The target was the CBM20 domain, a carbohydrate-binding module, of the AA13 family lytic polysaccharide monooxygenase A from Pyricularia oryzae.

Target sequence: ATPAASVAVTFRSKTTTSVGQTVKIAGSIAQLGGWDASKAPALSASQYTSSNPLWTTTISLPAGATFEYKFIRVESSGAVTYESGANRVYTVPRDCAGTATVDTAWK

Starting sequence of the 85-residue minibinder: SRQEIKNTIANHPVAADEPSARNVKGAITYLKRLAKKDKKHARKYLRVVKKLKKLLKKVEKGKVDKKEYKRVMYAVIDVLEEVLQ

The target site comprised the loop T17–Q21, a second loop stretch within A42–S50, the loop residues S76 and S77, and the strand residues T22, K24, W55, V74, E75 and G78. All structures and outcomes described here were predicted computationally, and none was tested experimentally. The starting design, which could not be placed reliably on the target, was the initial baseline. Each variant was built on and compared with the baseline, the best design up to that point.

The first variant, H12->N + N23->V, put an amide in binder helix 1 and removed one from helix 2. Neither original residue had assignable contacts. The predicted effect was negative, and the binding mode remained too uncertain to suggest why.

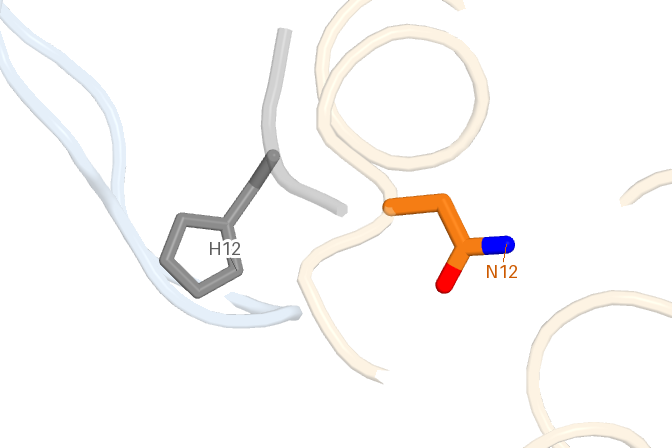
H12->N, with the old binder overlaid on the new pose, the old side chain gray and the new one orange; target residues, blue in other close-ups, are too distant to appear. The close-ups each come from a single predicted structure, whose polar contacts are dashed; only those that persist from model to model count as bonds in the text.

H12->N + D17->N + R33->Y removed an acidic and a basic side chain along with the histidine, all without known partners. This variant was predicted to bind worse and found no settled position.

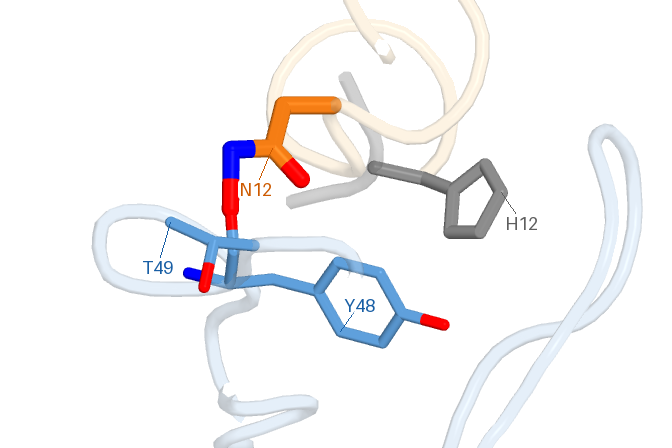
H12->N near target Y48 and T49, with the old binder overlaid on the new pose.

P13->F + R33->H introduced aromatic rings into helices 1 and 2, at positions whose contacts were unknown. Predicted affinity was essentially unchanged, and the placement stayed unresolved.

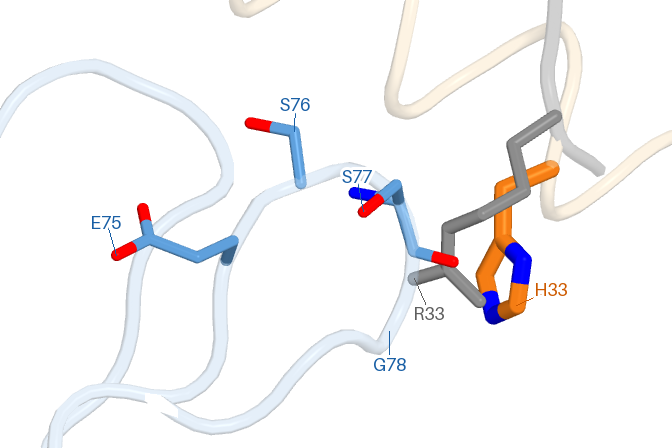
R33->H beside target E75, S76, S77 and G78.

H12->M + N23->W exchanged two polar residues, still without defined partners, for hydrophobic ones. The pair was predicted to impair binding, and the added nonpolar surface produced no reliable interface.

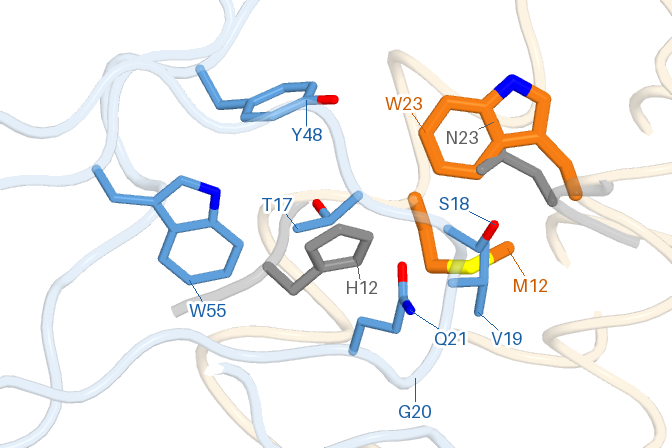
N23->W and H12->M with target T17–Q21, Y48 and W55.

R22->K + N23->D kept a positive charge in helix 2 and set a negative one beside it. Predicted affinity decreased. With the binder poorly located both before and after, no structural cause could be assigned.

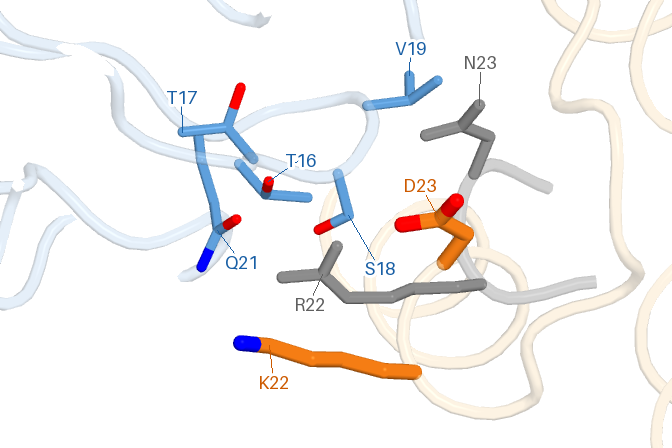
R22->K and N23->D with target T16–V19 and Q21.

R22->Y + R33->H replaced two helix 2 arginines of undetermined role. The predicted effect was neutral and the orientation still ambiguous, so the starting design remained the baseline.

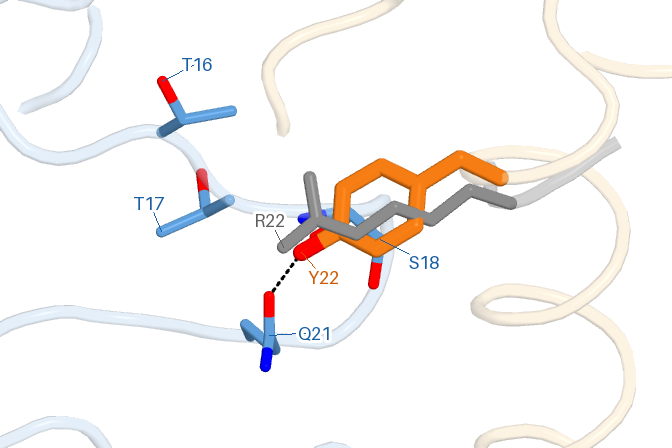
R22->Y near target T16, T17, S18 and Q21.

N11->L + N23->D turned two asparagines without established contacts into a hydrophobic and an acidic residue. The variant was predicted to bind better and became the baseline. The binder now adopted a defined pose, in which D23 lay against target V19 and hydrogen-bonded to its backbone, while L11 grazed the same valine. A carboxylate is well suited to an exposed loop amide and may have helped fix the orientation. However, N23->D had not helped alongside R22->K, so any benefit apparently depended on its context.

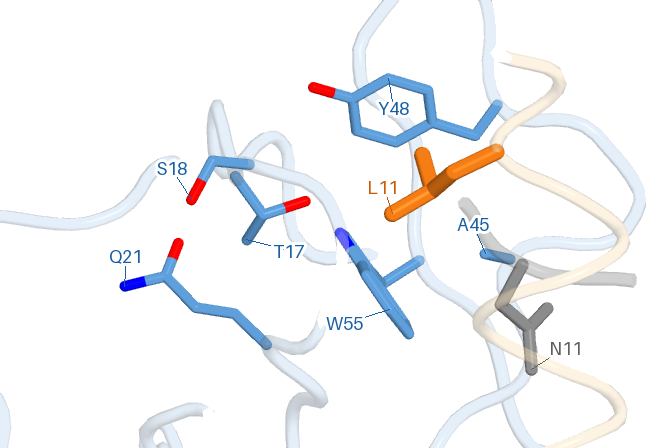
N11->L with target T17, S18, Q21, A45, Y48 and W55, the old binder overlaid on the new pose.

E4->M + E68->D altered glutamates in helices 1 and 4, neither in steady contact with the target. The predicted effect was probably negative. The new residues made no steady contact either, but the binder shifted: its N7 hydrogen-bonded to target S44, and its T8 met target G20 and T22. These added contacts did not explain the apparent loss.

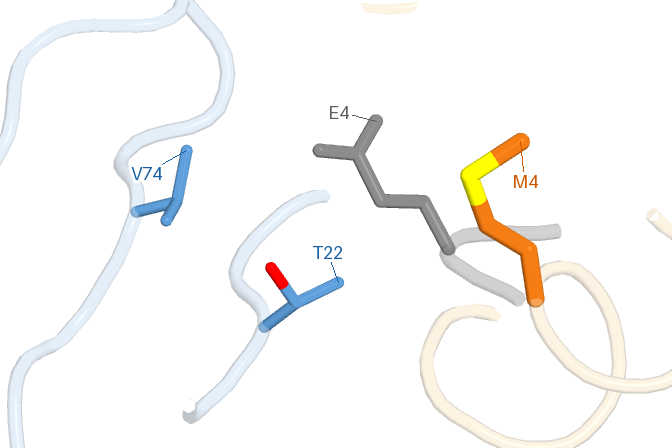
E4->M near target T22 and V74.

In A10->W + L11->M + R33->S, the alanine had no consistent partner, the leucine brushed target V19, and the arginine rested on target S77 and G78. The combination was predicted to destabilize the complex severely. The defined pose was lost, perhaps through crowding by tryptophan or removal of the arginine's contacts, although the mutations were not tested separately.

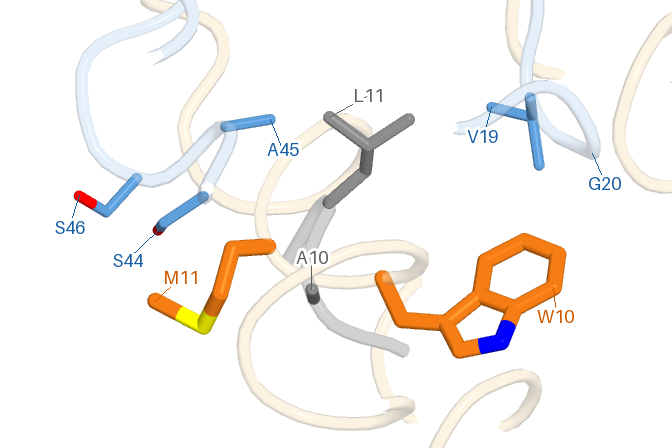
A10->W and L11->M with target V19, G20 and S44–S46, the old binder overlaid on the new pose.

R22->E + Y45->I reversed the charge of a residue lying against target S18 and replaced a helix 3 tyrosine that had no lasting target contact. Predicted affinity probably decreased. Yet binder E22 kept the packing and added a hydrogen bond to S18, while binder N7 gained hydrogen bonds to target S44 and the S46 backbone, and binder H12 to the target T17 backbone. Any cost may have arisen within the binder, from losing the tyrosine.

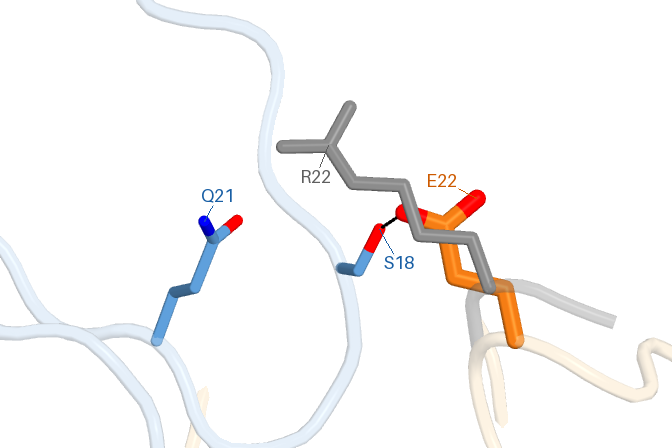
R22->E beside target S18 and Q21.

E4->M + T29->Q + Y30->F changed the noncontacting glutamate, a threonine against target S76 and S77, and a tyrosine against target G20. The variant was predicted to bind worse. Q29 and F30 retained those partners, and binder T8 and A15 gained contacts with target A42 and Y48, respectively, so the interface offered no clear explanation.

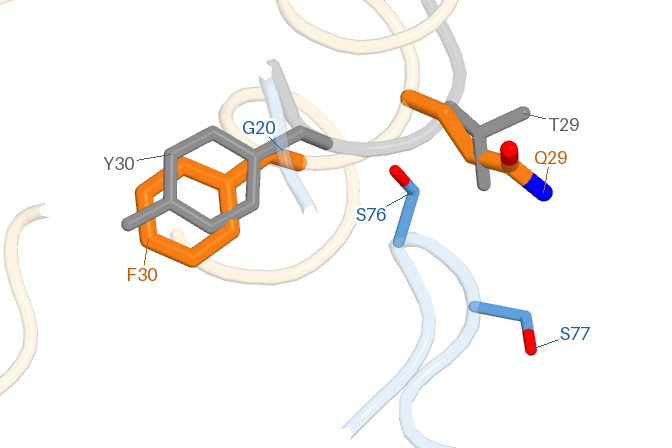
T29->Q and Y30->F with target G20, S76 and S77.

R22->E + Y30->F combined two earlier mutations, at the residues touching target S18 and G20. Predicted affinity increased greatly, and both were carried into the new baseline. Each position kept its partner, while binder N7 gained a hydrogen bond to target T22 and packing against target A45, and binder M73 lost contact with target V19. The gain may therefore have reflected better seating of helix 1. Both mutations had appeared in rejected variants, showing how companion changes can hide a useful substitution.

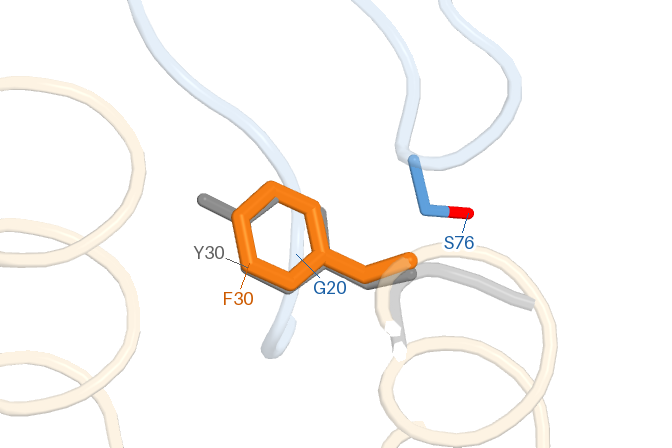
Y30->F beside target G20 and S76.

E4->M + T29->Q + Y45->I was built on this baseline, where E4 now touched target T22, T29 still met target S76 and S77, and Y45 had no steady target partner. The predicted effect was strongly negative, and the binder could no longer be placed with confidence. Glutamine may have fitted the serine loop less well than the compact threonine, or isoleucine may have disturbed helix 3. Either would agree with the earlier variants.

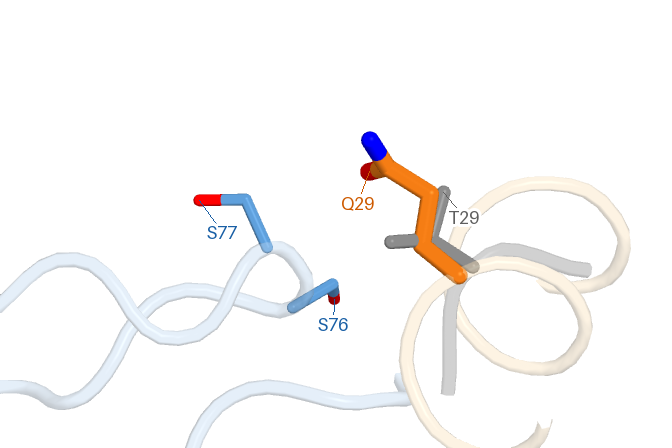
T29->Q beside target S76 and S77.

N7->M + H12->M + E22->T replaced an asparagine that hydrogen-bonded to target T22 and the backbone of target L43 and A45, and packed against target A45 and W55. Binder H12 only skimmed target V19, and binder E22 lay against target S18. These mutations were predicted to impair binding. M7 touched target S44 and W55 but formed no hydrogen bonds, M12 settled against V19, the new threonine scarcely reached S18, and binder A10 lost target A45. Removal of the asparagine's polar network was the likeliest cause, since methionine cannot reproduce an amide's paired donor and acceptor.

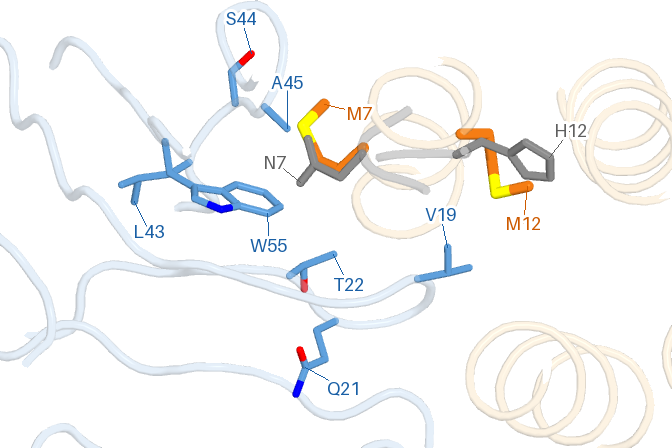
N7->M and H12->M with target V19, Q21, T22, L43–A45 and W55.

E4->M + H12->T + A75->E changed the glutamate against target T22, the histidine at the edge of target V19, and a helix 4 alanine without steady target contact. The variant was predicted to bind far better and became the baseline. M4 spanned target T22 and V74, whereas binder T12 remained marginal to V19 and binder E75 found no steady partner. Methionine plausibly suited the methyl groups of these two strand residues. Nevertheless, it had also occurred in three rejected variants, none showing this packing, and could not be credited alone.

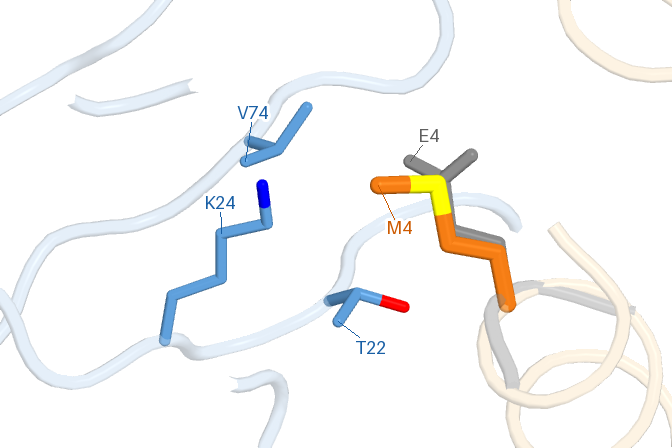
E4->M with target T22, K24 and V74.

This design was the best overall, with a confidently modelled interface and a predicted affinity far above that of the start. It carried E4->M + N11->L + H12->T + R22->E + N23->D + Y30->F + A75->E.

Final sequence: SRQMIKNTIALTPVAADEPSAEDVKGAITFLKRLAKKDKKHARKYLRVVKKLKKLLKKVEKGKVDKKEYKRVMYEVIDVLEEVLQ

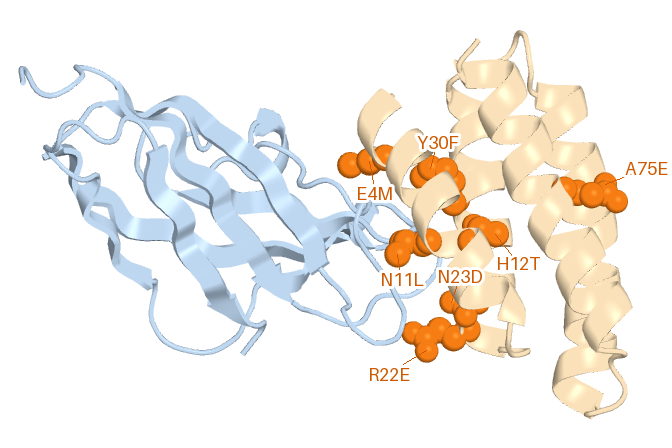
The final complex, with the target pale blue, the binder pale orange and the side chains that differ from the start as orange spheres.

Taken together, the predictions favored a binder that engaged this target through two helices. On helix 1, they favored an amide at position 7 to hydrogen-bond to target T22 and the L43 and A45 backbone. Nonpolar side chains flanked it: M4 against target T22 and V74, A10 against target A45, L11 against target A45, Y48 and W55, and V14 against target Y48–S50. On helix 2, the preferred arrangement had a short carboxylate at position 23 for the target V19 backbone, glutamate at 22 beside target S18, and phenylalanine at 30 over target G20. Binder T29 and R33 covered target S76–G78, with the arginine hydrogen-bonded to the S76 backbone. The predictions disfavored variants with methionine at 7, tryptophan at 10, asparagine or methionine at 12, glutamine at 29, serine at 33 or isoleucine at 45, although each was seen only in combination with other mutations.